Engineer: The starting design is a 64-residue minibinder with this sequence: MTAQELKQMAKDVFDKMTPEEQAEFSRLFEEALGQPVINGNVPDNINTPEELDKIFRLFLPFTY

Its target is a putative lumazine-binding protein from Imperialibacter, or possibly one domain of it: MNTNISNIMMTVFGTMVFSIAQGQETGVEEVKKTIMQFATGADYQDSIILEEVLDANFTVVMNRLFGSEGVAIMPREVYLAKIKNKEFGGDKREVTISNVTINGNTANALVSFKGSKMTFVSTLLLVLTREDKWKLVADLPNVI

Predicted complex (target, then binder):
Amino acid sequence: MNTNISNIMMTVFGTMVFSIAQGQETGVEEVKKTIMQFATGADYQDSIILEEVLDANFTVVMNRLFGSEGVAIMPREVYLAKIKNKEFGGDKREVTISNVTINGNTANALVSFKGSKMTFVSTLLLVLTREDKWKLVADLPNVI
Amino acid sequence: MTAQELKQMAKDVFDKMTPEEQAEFSRLFEEALGQPVINGNVPDNINTPEELDKIFRLFLPFTY
Repeated sequence: MNTNISNIMMTVFGTMVFSIAQGQETGVEEVKKTIMQFATGADYQDSIILEEVLDANFTVVMNRLFGSEGVAIMPREVYLAKIKNKEFGGDKREVTISNVTINGNTANALVSFKGSKMTFVSTLLLVLTREDKWKLVADLPNVI
Repeated sequence: MTAQELKQMAKDVFDKMTPEEQAEFSRLFEEALGQPVINGNVPDNINTPEELDKIFRLFLPFTY
């Protein structure tokens, strides 16, 4: 094999390895983008953004939040109604995504939402749709 | 979260509210619990799970 063919093979191999690594980081970056859109949608009370990033089966799962009894759940449509009527959201929070784990077409993240009055640290659960879009299926907030 | 921890959290959040938010919270608190909140301090005699759940429900919209 002459020098020109060998150089082409090495370039293709290097490009393929780079593309695989970039694909993994792109997946994590897309999950982070969805999380930031969730935060922006809530902080600006923008239900159009939220409708885009919340799965049809999205729920808020509050386990003993603020000392309440047991598990309380809030379906997507109740959450969106509270955003639309300005009952929820509107505080521009500092968002820190400390961990993203991708497991096939699912993901989880530990996310801090530092607000003006308190900080929620949530476990967020996400799914990758057939249209290759990440959407939230659960928010499990805890207070610190 | 203990009742005392919830009451301390309510005080901390109240202190970070605007005057308008403080007035609205205080109005809703007295309506729901039948007693005033004094400068964000939940009265010592509010301790039942039912009463604390009412505080949770008042508190959530000011924070979430």

How does the binder sit?

Analyst: Every structure and outcome here is a prediction, with no measurement behind it. Binder M1, L6, M9, F56 and F59 gather around F66 in a target loop. Binder V13, K16 and M17 lie against target K117, which forms a salt bridge with binder E21. Along the binder's third helix, L60 meets target M62 and F88, P61 meets E87, and T63 meets M118 and F120. The binder's terminal Y64 rests among target V60, Y79, F88 and F120, with hydrogen bonds to G89 and D139.

Engineer: What happens with E to K at position 21 of the binder?

Analyst: The predicted effect is strongly negative. E21, in the second helix, pairs with target K117, whereas the mutant cannot be placed reliably on the target. A likely reason is that lysine turns an attraction into a repulsion between positive charges. The starting design remains the incumbent, the best so far.

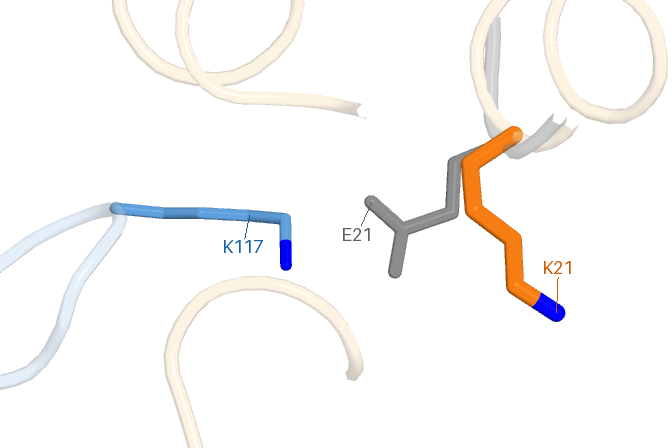
E to K at position 21, overlaid on the earlier pose beside target K117, with the old side chain gray, the new one orange and the target blue. Each close-up shows one of several predicted models, with close polar atoms joined by dashes; the text goes by what most predictions agree on, which may be fewer bonds.

Engineer: And P to R at position 61?

Analyst: That mutation is predicted to be helpful, and the mutant becomes the incumbent. Proline only rests against target E87, while arginine keeps that contact and adds a salt bridge. The charge pairing probably accounts for the gain, though removing a proline may also suit the third helix.

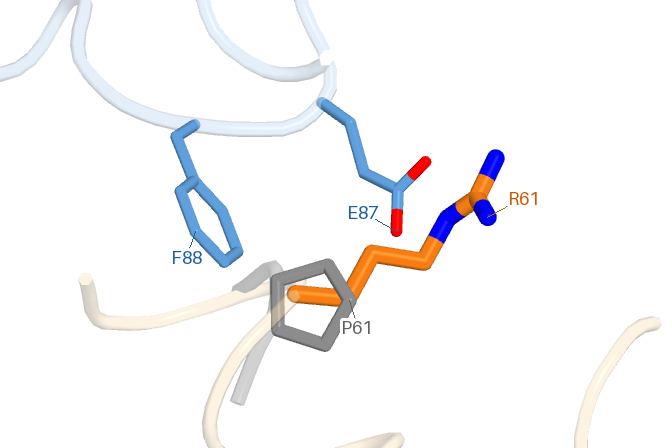
P to R at position 61, with target E87 and F88.

Engineer: What about L to S at position 6?

Analyst: It is predicted to be harmless, with no gain, so L6 stays. In the first helix, leucine's packing against target F66 gives way to a serine hydrogen bond with that residue's backbone. Elsewhere, binder M9 picks up target V143 and binder Y64 loses target P141. These exchanges may roughly cancel.

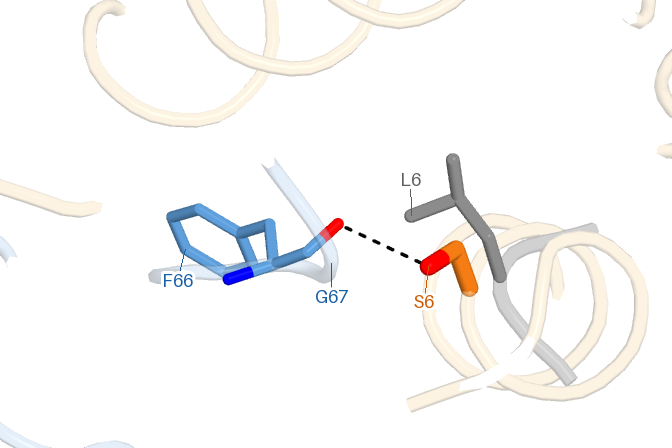
L to S at position 6, with target F66 and G67.

Engineer: How does R to H at position 61 fare?

Analyst: The predicted effect is negative, and the incumbent keeps R61. Histidine still touches target E87, but the salt bridge is gone, as expected of a shorter, mostly uncharged side chain. Both proline and histidine make contact without pairing charges, which suggests that the salt bridge is what sets arginine apart.

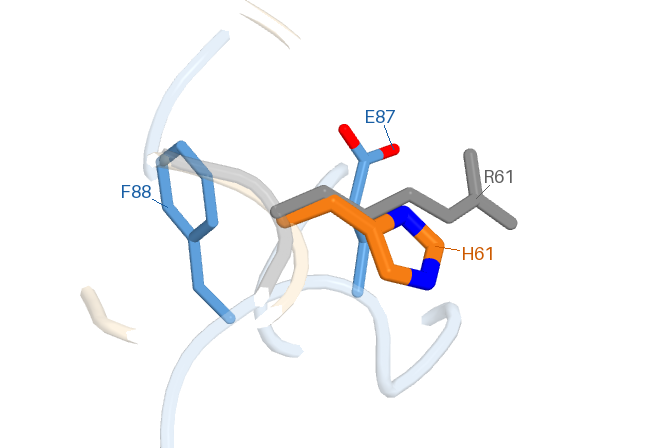
R to H at position 61, with target E87 and F88.

Engineer: What does F to I at position 62 do?

Analyst: It is predicted to be very harmful, so F62 is retained. This third-helix residue only grazes target K117, yet with isoleucine no dependable bound arrangement emerges. The interface contacts do not explain that. The ring might support the binder's own fold, but that is conjecture.

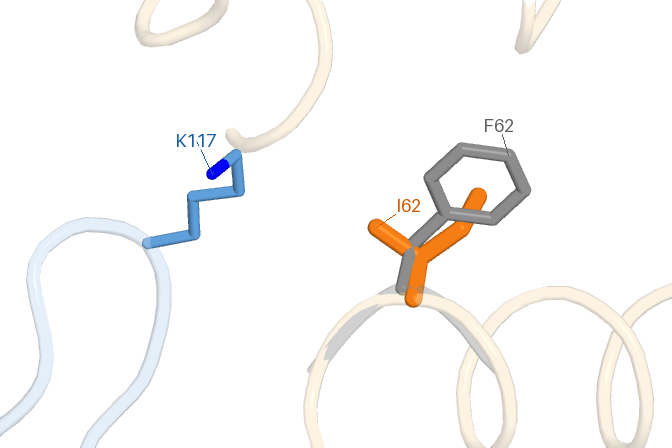
F to I at position 62, with target K117.

Engineer: And K to N at position 16?

Analyst: Here the predicted effect is neutral, and K16 stays. Either side chain lies against target K117 from the first helix, so the contact does not seem to depend on charge. Binder P49 gains target E69, binder F56 gains target M62 and A72, and binder Y64 loses target P141, with no net benefit.

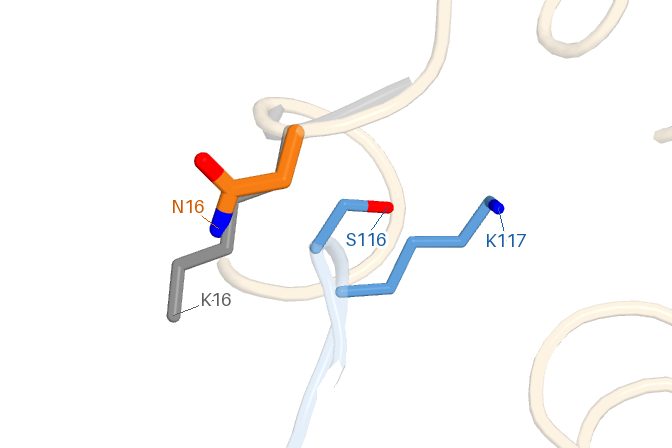
K to N at position 16, with target S116 and K117.

Engineer: What comes of F to R at position 56?

Analyst: Its predicted effect is positive. From the third helix, phenylalanine lies across target L65, F66 and S68. Arginine keeps the packing with F66 and S68 and adds hydrogen bonds to the backbone of F66 and G67, although binder L6 loses touch with F66. Loops often expose backbone carbonyls, and arginine's long reach and several donors plausibly suit them. The incumbent now carries R56 and R61.

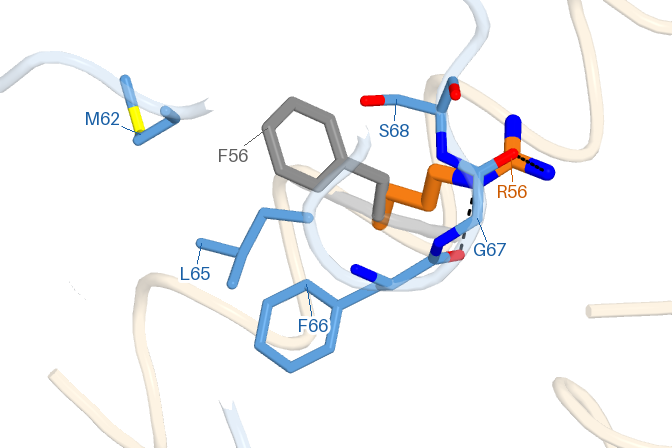
F to R at position 56, with target M62, L65, F66, G67 and S68.

Engineer: How about Y to E at position 64?

Analyst: This one is predicted to be severely harmful, and Y64 stays. In the incumbent, the terminal tyrosine nestles against target V60, Y79, F88, F120 and P141 and hydrogen bonds to D139. The glutamate mutant has no trustworthy placement. It presumably fails to fill this largely hydrophobic pocket, and it would bring a negative charge near the acidic D139.

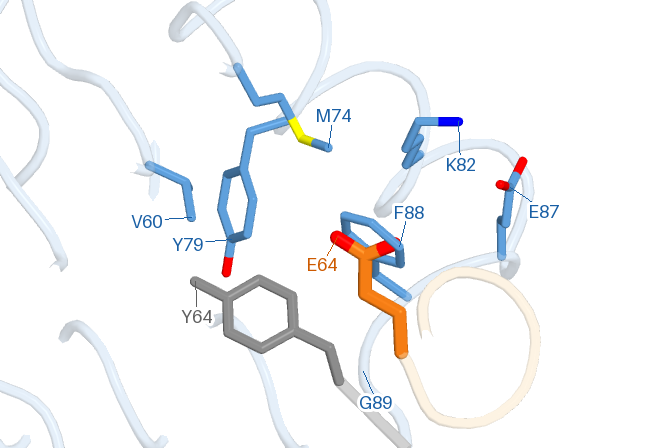
Y to E at position 64, overlaid on the earlier pose, with target residues including V60, Y79, F88 and G89.

Engineer: What is the result of R to L at position 56?

Analyst: A large negative effect is predicted, so R56 remains. Leucine still contacts target F66 and S68, but its side chain cannot make arginine's hydrogen bonds to the loop backbone. Their loss is the likely cost. Phenylalanine lacks them too and trails arginine by less, perhaps because its broad ring also reaches target L65.

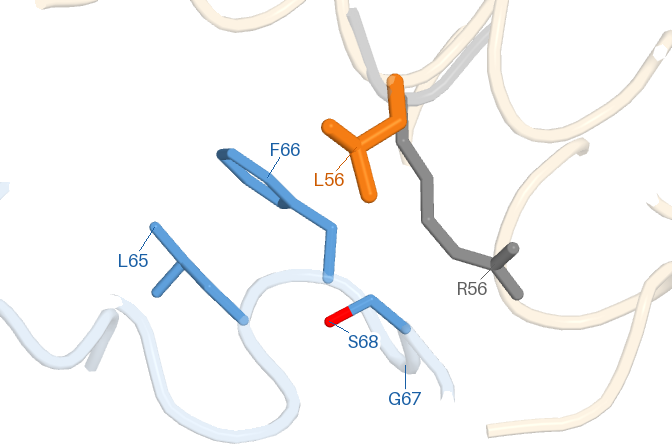
R to L at position 56, with target L65, F66, G67 and S68.

Engineer: And Q to E at position 35?

Analyst: The mutation is predicted to be harmless, but brings no advantage and is not kept. Position 35 lies in a binder loop, where neither residue makes lasting contact with the target, so the added charge apparently has no partner there.

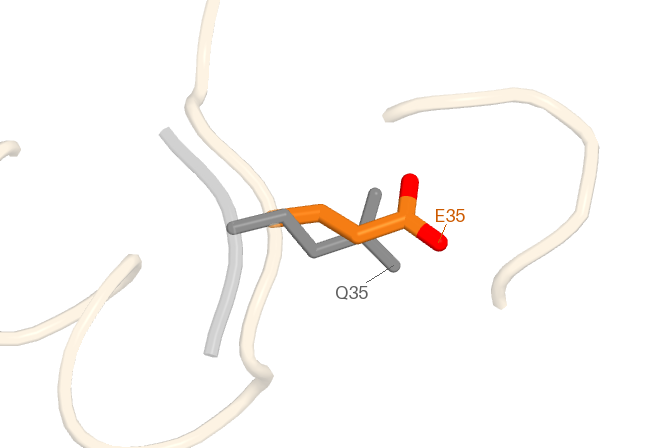
Q to E at position 35, with no target residue near enough to draw.

Engineer: What happens with F to I at position 59?

Analyst: The predicted effect is strongly positive, and I59 joins R56 and R61 in the incumbent. Phenylalanine at this third-helix position touches target F66 and M118, while isoleucine touches only F66, so the contacts alone do not account for the gain. One possibility is that a smaller hydrophobic side chain lets the helix settle more comfortably against the target loop.

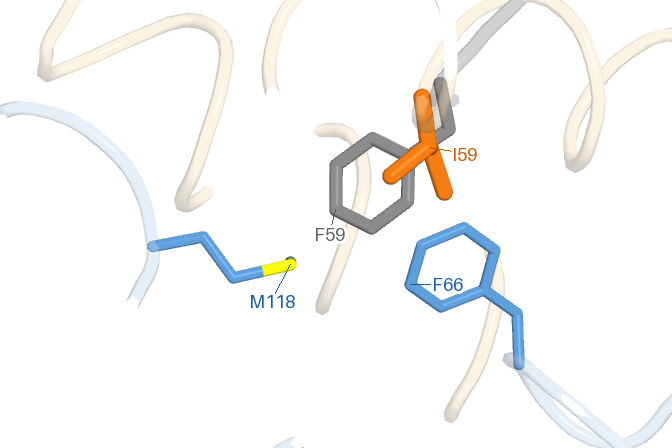
F to I at position 59, with target F66 and M118.

Engineer: How does R to E at position 57 compare?

Analyst: Essentially no effect is predicted, and R57 stays. Although it sits in the third helix next to binder R56, neither arginine nor glutamate engages the target consistently. That probably explains why even a charge reversal is tolerated.

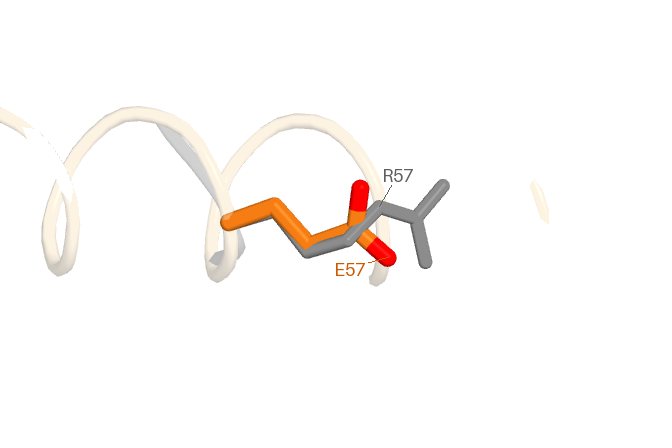
R to E at position 57, with no target residue within drawing range.

Engineer: What about R to N at position 56?

Analyst: It is predicted to be harmful, so the incumbent is unchanged. Asparagine hydrogen bonds to the backbone of target L65 and F66, where arginine bonds to F66 and G67. It still leans on F66 but loses S68, while binder L60 gains target M62. The setback is smaller than leucine's, which suggests that backbone bonding helps but that a short side chain covers this loop less well.

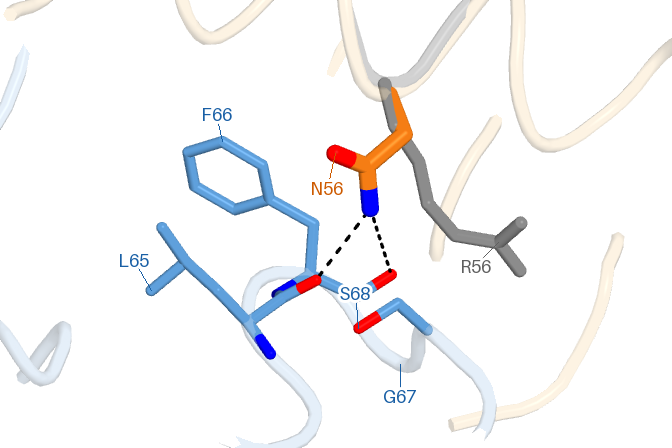
R to N at position 56, with target L65, F66, G67 and S68.

Engineer: And S to A at position 26?

Analyst: The predicted effect is neutral, and S26 is retained. This second-helix position has no persistent target contact with either residue. Alanine generally favors helices, but no benefit from that shows here.

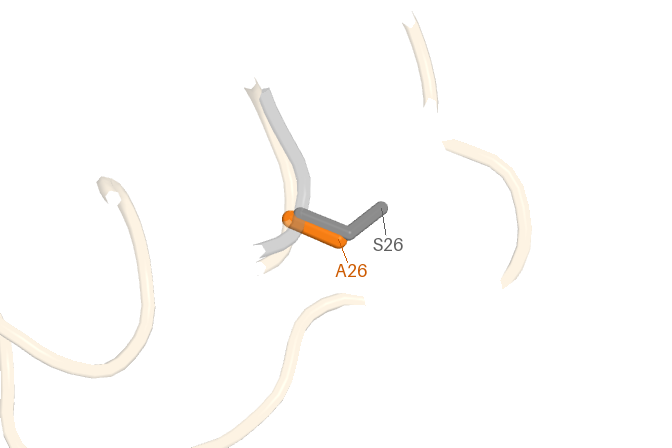
S to A at position 26, with no target residue close enough to show.

Engineer: What does M to D at position 17 do?

Analyst: It is predicted to be harmless without being helpful, so M17 stays. In the loop after the first helix, methionine's packing against target K117 becomes an aspartate salt bridge. Binder F62 also gains a backbone hydrogen bond to K117, while binder V13 loses contact with it. The new polar interactions may merely repay the lost packing.

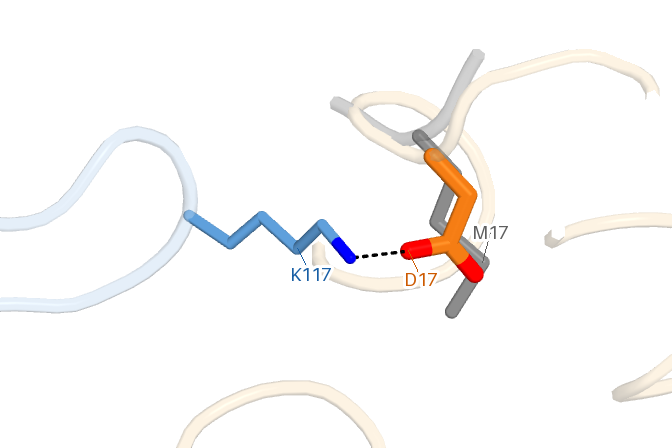
M to D at position 17, with target K117.

Engineer: How does R to L at position 56 fare with I59 in place?

Analyst: Again it is predicted to be very harmful, and R56 stays. Leucine retains the contacts with target F66 and S68 and gives up the hydrogen bonds to the backbone of F66 and G67. Whatever I59 contributes, it does not appear to replace them.

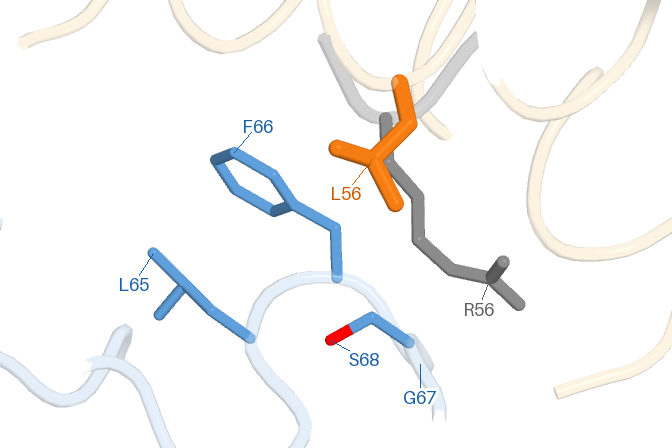
R to L at position 56, beside target L65, F66, G67 and S68.

Engineer: Which design is best overall?

Analyst: The one combining F to R at position 56, F to I at position 59 and P to R at position 61. Their joint predicted effect is strongly positive relative to the start, and the interface is modelled with confidence. Its sequence is: MTAQELKQMAKDVFDKMTPEEQAEFSRLFEEALGQPVINGNVPDNINTPEELDKIRRLILRFTY

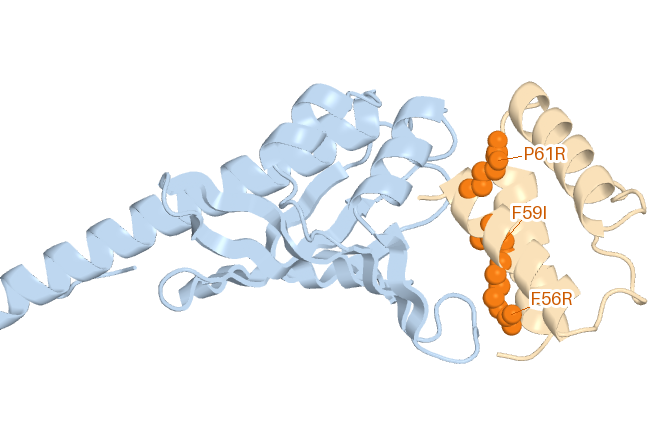
The whole final complex, with the target pale blue, the binder pale orange and the side chains that differ from the start as orange spheres.

Engineer: So what does this target want from a binder?

Analyst: The predictions favor an interface carried mainly by the third helix and the end of the chain. Position 56 does best with a long hydrogen bond donor, arginine, reaching the backbone of target F66 and G67. Position 59 prefers isoleucine to phenylalanine against F66, and tyrosine at 64 suits the hydrophobic pocket beside target D139. Complementary charges are favored at two sites: binder R61 with target E87, and binder E21 with target K117.

The predictions argue against lysine at 21, glutamate at 64, histidine at 61, and asparagine or especially leucine at 56. They also favor phenylalanine over isoleucine at 62, despite its slight contact. The mutations at 6, 16, 17, 26, 35 and 57 make little predicted difference, so those positions look the most open to variation.